The starting design is a 64-residue minibinder that lays two helices against a DUF1643 domain-containing protein from an unclassified Nocardioides.

Target: MPLDSELSLFNAPAARSGGGVYPPSVDVARAARLSEDGRYRYVLGRRWGDGLPATFVMLNPSTADAELDDPTIRRCVGFARTIGADGIHVLNLYAFRATKPEDLWKADDPVGPENDEYLARHAAAAARQCRPIIAAWGANARPARVAQVLALPGMRTALHAFGVTKHGQPRHPLYLPASARPQPWEGRP

Starting binder: MKVKLTEDQAFEAIDNAWSVLEEKAEEDDDEEYFYMIANSLMFGEEVTNPKVIKVLERLVKKFQ

The two are predicted to dock like this:
């Protein structure tokens, strides 16, 4: 039984991977939790083995969904494989789906009505399993929202980042070389 | 300048960009240049900064 099954994230049969960023010749389970109207993506999951996933917290979702990987998701898979994880859970400071941060800020509710519930559940699960939570939201995150998320129980237990920007924000995966490795991060405002 | 690469080519070029920028002694501008370079390589965003254009031309030459 996969170690992330307690979150009930994966309910579809895994499908054989065509390779790419995933290990060759494995079945890949895929999931996403979207709002009914599709404007929010609260969680995206990928699983390629029975071991623990890595949890990423990024700024906001773009185009990836249950079936489709975008460049950010492929980068996260690569980084997770490097640290020996068998999956990823991707959550966000803001659940509103937008390709550019400027469009995110035009939304009436960038966070999304269910986002903190998903963040709290995934943070608690990660803390219980002693697995990493990788902050990777980049320079565009607003400090008040960062503080709200970092205050959620479990979010700081094994908090990591690949590095920080000039202003102390954890770097987004698209702006890192493939050789980057996550390091423990204090989450200091 | 606008760049058109496949996603795999864009990631390879981004990896090379870190090496090219590490050769410079000036770290204060490197982060901003990485954002401009990565957005150009991955999403085709237009770049007008002459210093960034020179780096982009070097990075994409092998794919042209």
């Amino acid at each position: 039984m996969p170690l992330d099954s307690e979150l009930s994230l994966f309910n579809a049969p895994a499908a054989r991977s065509g390779g790419g960023v995933y290990p060759p010749s494995v079945d890949v389970a895929r999931a996403a939790r979207l709002s009914e109207d599709g404007r929010y993506r609260y969680v995206l999951g990928r699983r390629w083995g029975d071991g623990l996933p890595a949890t990423f917290v990024m700024l906001n979702p773009s185009t990836a969904d249950a079936e489709l990987d975008d460049p950010t998701i492929r980068r996260c898979v690569g980084f997770a494989r490097t640290i020996g994880a068998d999956g990823i859970h991707v959550l966000n400071l803001y659940a509103f789906r937008a390709t550019k941060p400027e469009d995110l800020w035009k939304a009436d509710d960038p966070v999304g009505p269910e986002n903190d519930e998903y963040l709290a559940r995934h943070a608690a699960a990660a803390a219980r399993q002693c697995r990493p939570i990788i902050a990777a939201w980049g320079a565009n995150a607003r400090p008040a929202r960062v503080a709200q998320v970092l205050a959620l129980p479990g979010m700081r237990t094994a908090l990591h980042a690949f590095g920080v920007t000039k202003h102390g924000q954890p770097r987004h995966p698209l702006y890192l070389p493939a050789s980057a490795r996550p390091q423990p991060w204090e989450g200091r405002p | 300048m606008k760049v058109k690469l496949t996603e795999d080519q864009a990631f390879e070029a981004i990896d090379n960009a870190w090496s090219v920028l590490e050769e410079k002694a000036e770290e204060d501008d490197d982060e901003e240049y990485f954002y401009m370079i990565a957005n150009s390589l991955m999403f085709g965003e237009e770049v007008t900064n002459p210093k960034v254009i020179k780096v982009l031309e070097r990075l994409v030459k092998k794919f042209q």

On binder helix 1, E7 and D15 form salt bridges with target R74 and R75, F11 rests against P71, R75 and L174, and W18 meets P177. On helix 2, E31 reaches target T165 and K166, while Y35, A38 and N39 gather around Y175. Binder M42 touches P71 and F43 touches L174. Residues numbered above 64 always belong to the target, and every edit is made in the template, the best binder so far. All structures, and all judgments of whether binding rises or falls, are computed rather than measured.

In silico, the F11M/D15H variant's affinity declines relative to the template. It cannot be placed reliably on the target. The edits remove the ring that covers P71, R75 and L174 and the charge that pairs with R75, and either loss could matter.

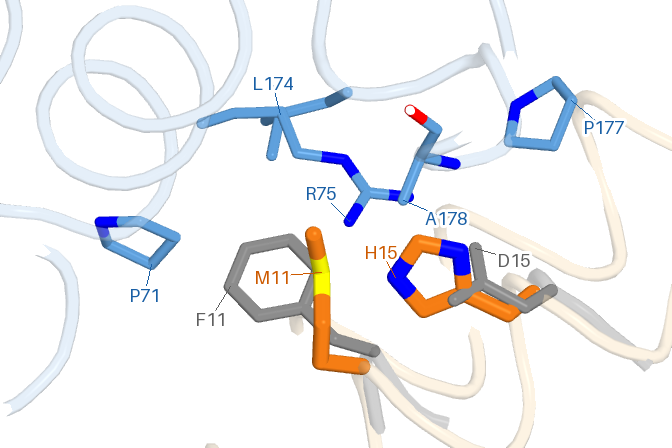
F11M/D15H overlaid on the template's pose near target P71, R75, L174 and A178, with old side chains gray, new ones orange and target residues blue. In every panel, a dashed line is a polar contact in that particular model; the text follows the consensus of the predictions, so the two can differ.

E31Q/F43I is expected to weaken binding. No dependable pose emerges. Glutamine gives up a negative charge beside K166, and isoleucine replaces the ring lying on L174, but their effects cannot be separated.

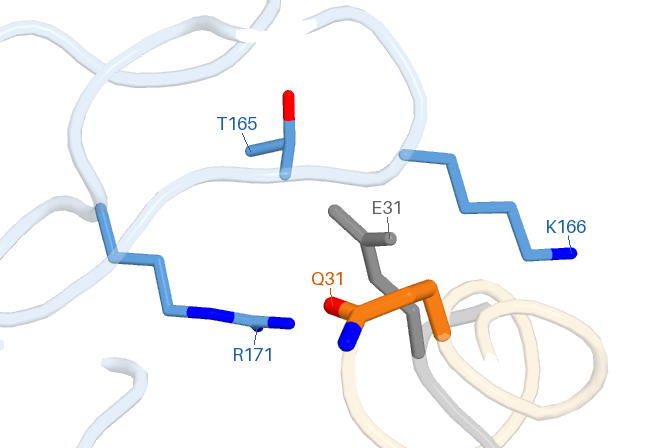
E31Q overlaid on the template's pose, with target T165, K166 and R171.

Under N39M/F43Y, predicted affinity moves upward. Y43 keeps the contact with L174, adds D70 and P71, and hydrogen-bonds to T72. A ring with a hydroxyl plausibly suits this partly polar patch. M39 gives up asparagine's hydrogen bond to Y175 and only grazes T99 and L174. The binder also shifts, bringing I14 onto Y175 and taking F11 off P71 and L174, so the gain may not be local. This variant becomes the template.

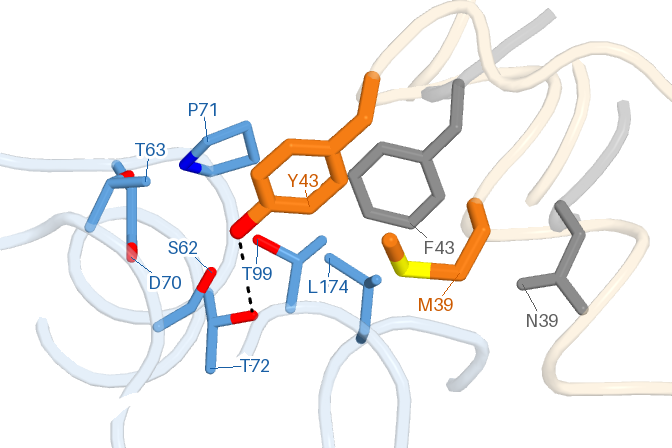
F43Y and N39M, with target D70, P71, T72, T99 and L174.

For Y35L/Y43I, the computed verdict is a severely impaired binder. Its position on the target is uncertain. In the template, Y35 lies against P101 and H172 and Y43 bonds to T72, and the aliphatic replacements offer neither a flat ring nor a hydroxyl.

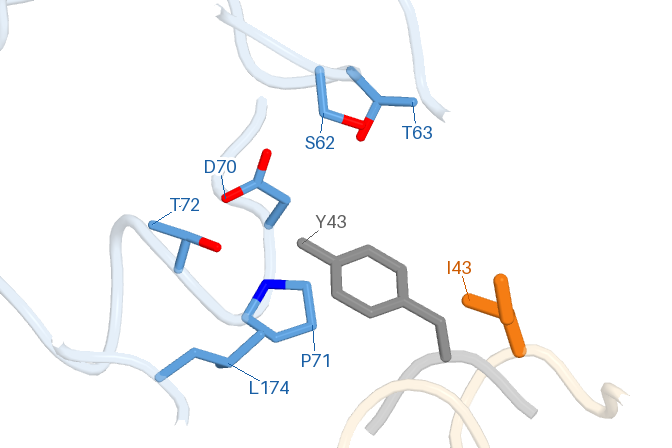
Y43I, with target D70, P71, T72 and L174.

D30Y/A38F makes predicted binding weaker. D30 can no longer form its salt bridge with R171, and phenylalanine may be too large where A38 fits against L174 and Y175. Without a trustworthy pose, both explanations remain inferences.

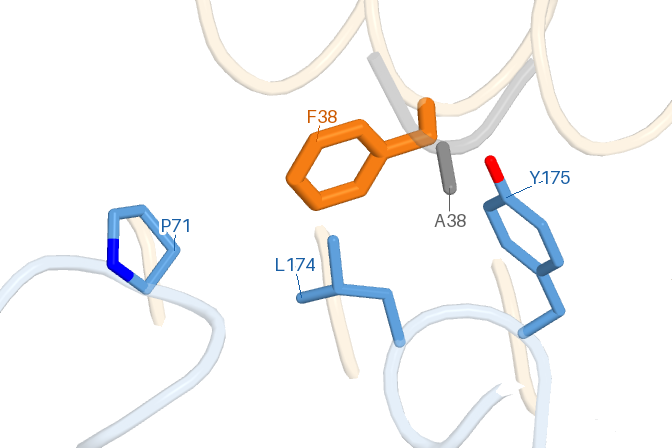
A38F, with target P71, L174 and Y175.

The modelled affinity of D15W/E45Y falls far below the template's. No clear binding arrangement is found. Loop residue E45 only brushes K100, so suspicion falls more on D15W, which puts a bulky ring where a small acid engaged R75 and the backbone of A178.

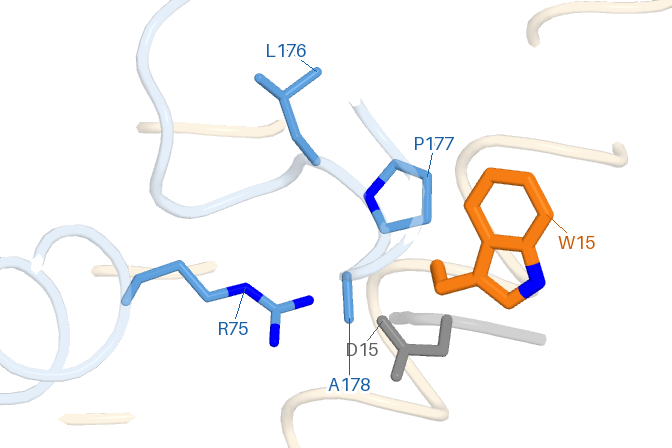
D15W overlaid on the template's pose, with target R75, P177 and A178.

E7R/E31T is expected to weaken binding greatly. The model cannot settle on a pose. Arginine at position 7 would face R74 with a like charge, and threonine may be unable to reproduce E31's hydrogen bond to Y175.

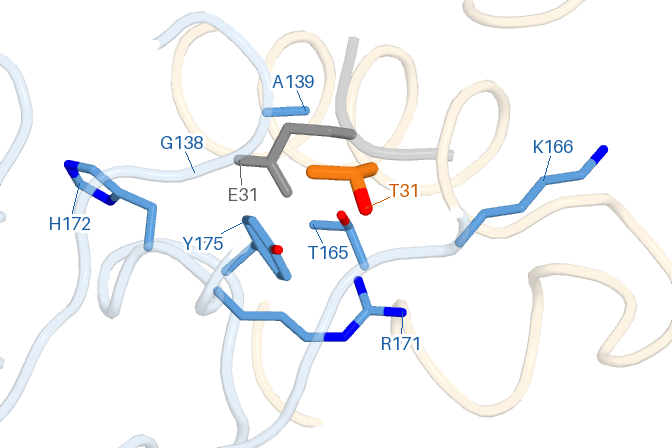
E31T overlaid on the template's pose, with target G138, A139, T165 and Y175.

Under E31D/F34M, computed affinity rises. The shorter acid leaves G138 and A139, keeps T165 and the hydrogen bond to Y175, and gains a salt bridge with R171. M34 stays on Y175 but lacks phenylalanine's contact with R171, which binder W18 also releases. The pair may free this arginine to meet the aspartate. Both edits enter the template.

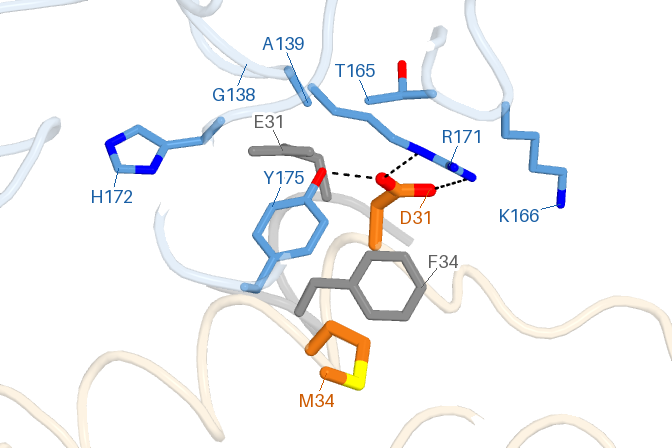
E31D and F34M, with target A139, T165, R171 and Y175.

The predicted verdict on M42L/V55I is an improved binder. L42 touches P71 and L174 just as methionine did, and I55, in helix 3, has no lasting contact with the target, so these contacts do not explain the gain. Elsewhere, E7 regains P71 and F11 regains L174, perhaps reflecting a snugger fit. The pair is carried forward.

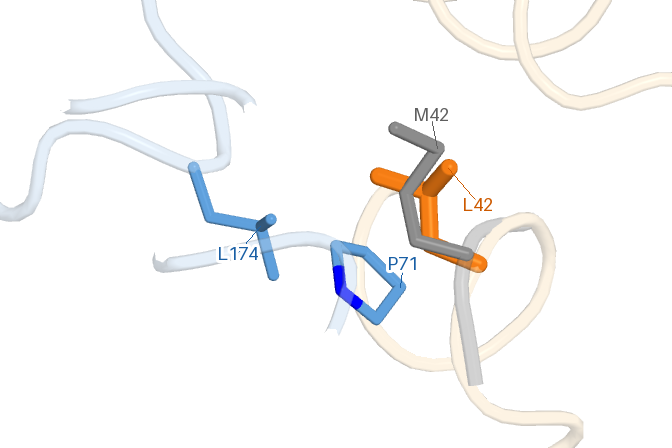
M42L, with target P71 and L174.

D31E/M39N makes modelled binding much weaker. Both edits restore starting residues, but in changed surroundings. E31 keeps the salt bridge to R171 yet loses Y175, and N39 does not recover its original hydrogen bond. Binder W18, Y35 and A38 lose Y175, H172 and L174 respectively. Charge alone seems insufficient at position 31, where the longer acid may fit this template poorly.

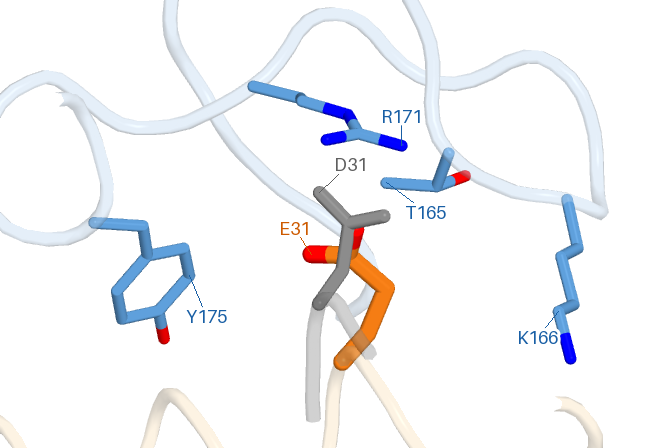
D31E, with target T165, R171 and Y175.

In silico, E7Q/Y35S binds less well than the template. Q7 trades the salt bridge with R74 for a hydrogen bond, although binder D8 now pairs with that arginine. S35 still touches Y175 but not H172. Y43 also loses its hydrogen bonds to T72, so the cost may extend beyond the edited sites.

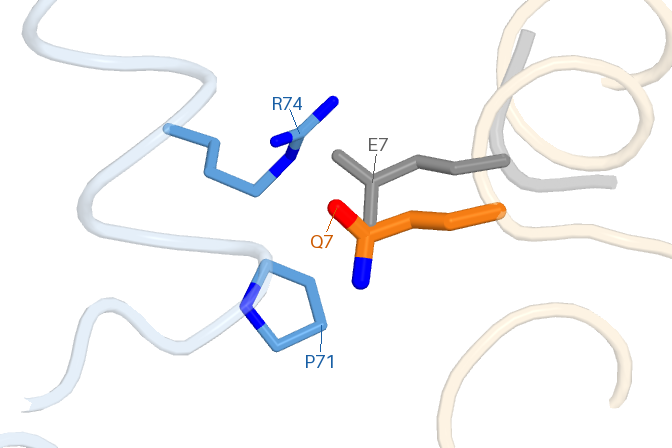
E7Q, with target P71 and R74.

E7I/D31F is expected to reduce affinity sharply. I7 still lies against P71 and R74, and F31 against R171, but both salt bridges are gone, as is the hydrogen bond to Y175. W18, Y35 and A38 each lose a contact too. Nonpolar packing appears a poor substitute for acids facing these arginines.

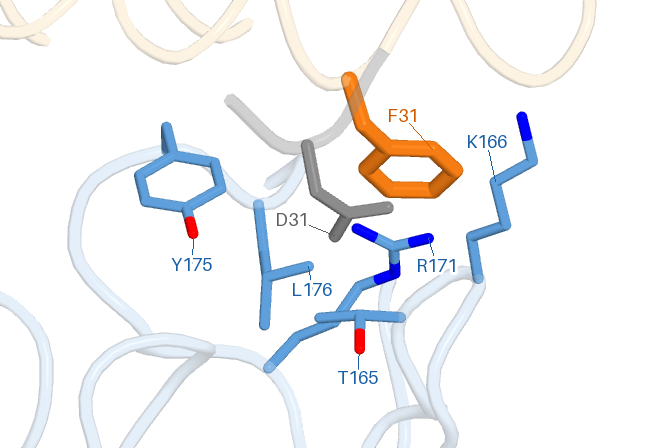
D31F, with target T165, R171 and Y175.

Under D28S/D31T, predicted affinity drops steeply. The variant has no reliable placement. D28 contacts K166 and hydrogen-bonds to it through the backbone, which serine could in principle also do. Threonine cannot replace D31's salt bridge with R171, and the two edits together strip negative charge from beside a basic loop.

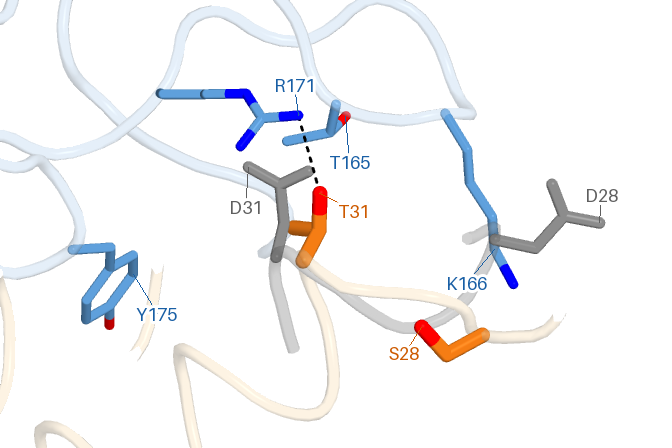
D31T and D28S, with target T165, K166, R171 and Y175.

For D15S/Y43K, the modelled verdict is a badly impaired binder. The pose is left unresolved. Serine may not reach the A178 backbone as D15 does. Lysine might seem a partner for D70, but it lacks the ring that spans P71 and L174 and the hydroxyl that bonds to D70 and T72.

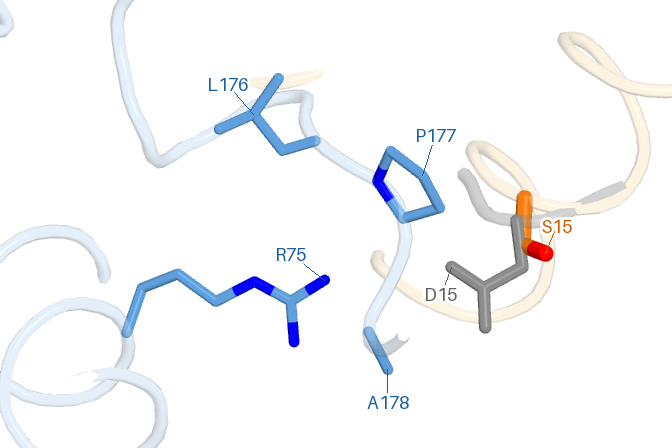
D15S overlaid on the template's pose, with target R75, P177 and A178.

M39R/L42G makes computed binding far weaker. R39 gains a hydrogen bond to the backbone of T99, but G42 scarcely reaches P71 and leaves L174. Binder E7 and F11 lose those same two residues respectively. Glycine probably leaves a gap in the nonpolar packing and may destabilize the helix.

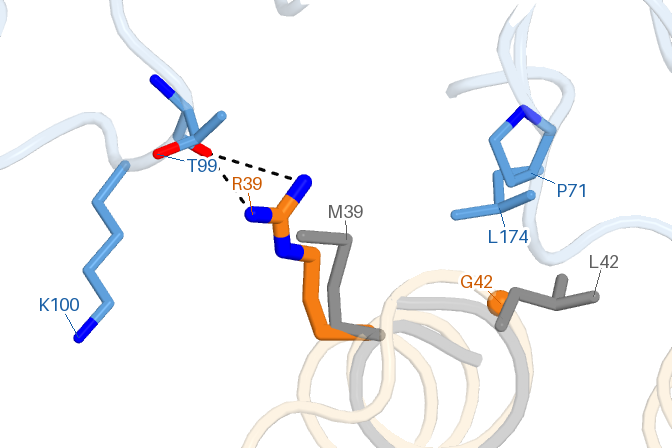
L42G and M39R, with target P71, T99, K100 and L174.

The best design overall carries N39M/F43Y, E31D/F34M and M42L/V55I. It is predicted to bind far better than the starting design, with a confidently modelled interface.

Final binder: MKVKLTEDQAFEAIDNAWSVLEEKAEEDDDDEYMYMIAMSLLYGEEVTNPKVIKILERLVKKFQ

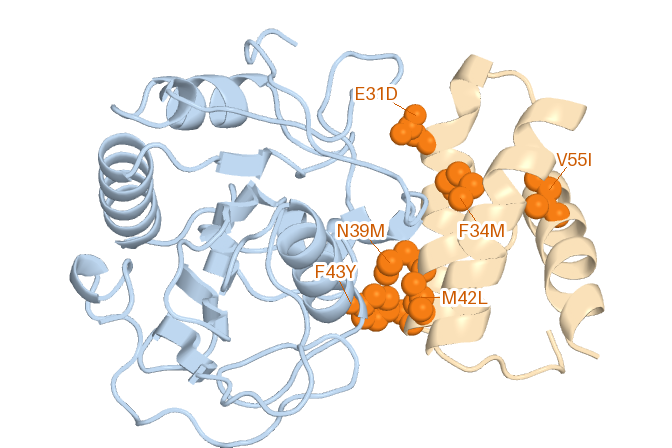
The final complex, with the target pale blue, the binder pale orange and side chains that differ from the start as orange spheres.

Because the edits came in pairs, what this target wants from a binder is inferred from patterns across variants. The predictions favor nonpolar cover over target P71, L174 and Y175, supplied by binder F11, I14, W18, M34, Y35, a small A38 and L42. At position 43 they favor tyrosine, which packs on P71 and L174 while hydrogen-bonding to D70 and T72.

Around this center they favor acids: E7 facing R74, D15 at the A178 backbone, D28 and D29 beside K166, and a short D31 linking R171 with Y175. They argue against neutralizing or reversing the charges at 7, 15 and 31, removing the rings at 11, 35 and 43, adding bulk at 38, or reducing 42 to glycine.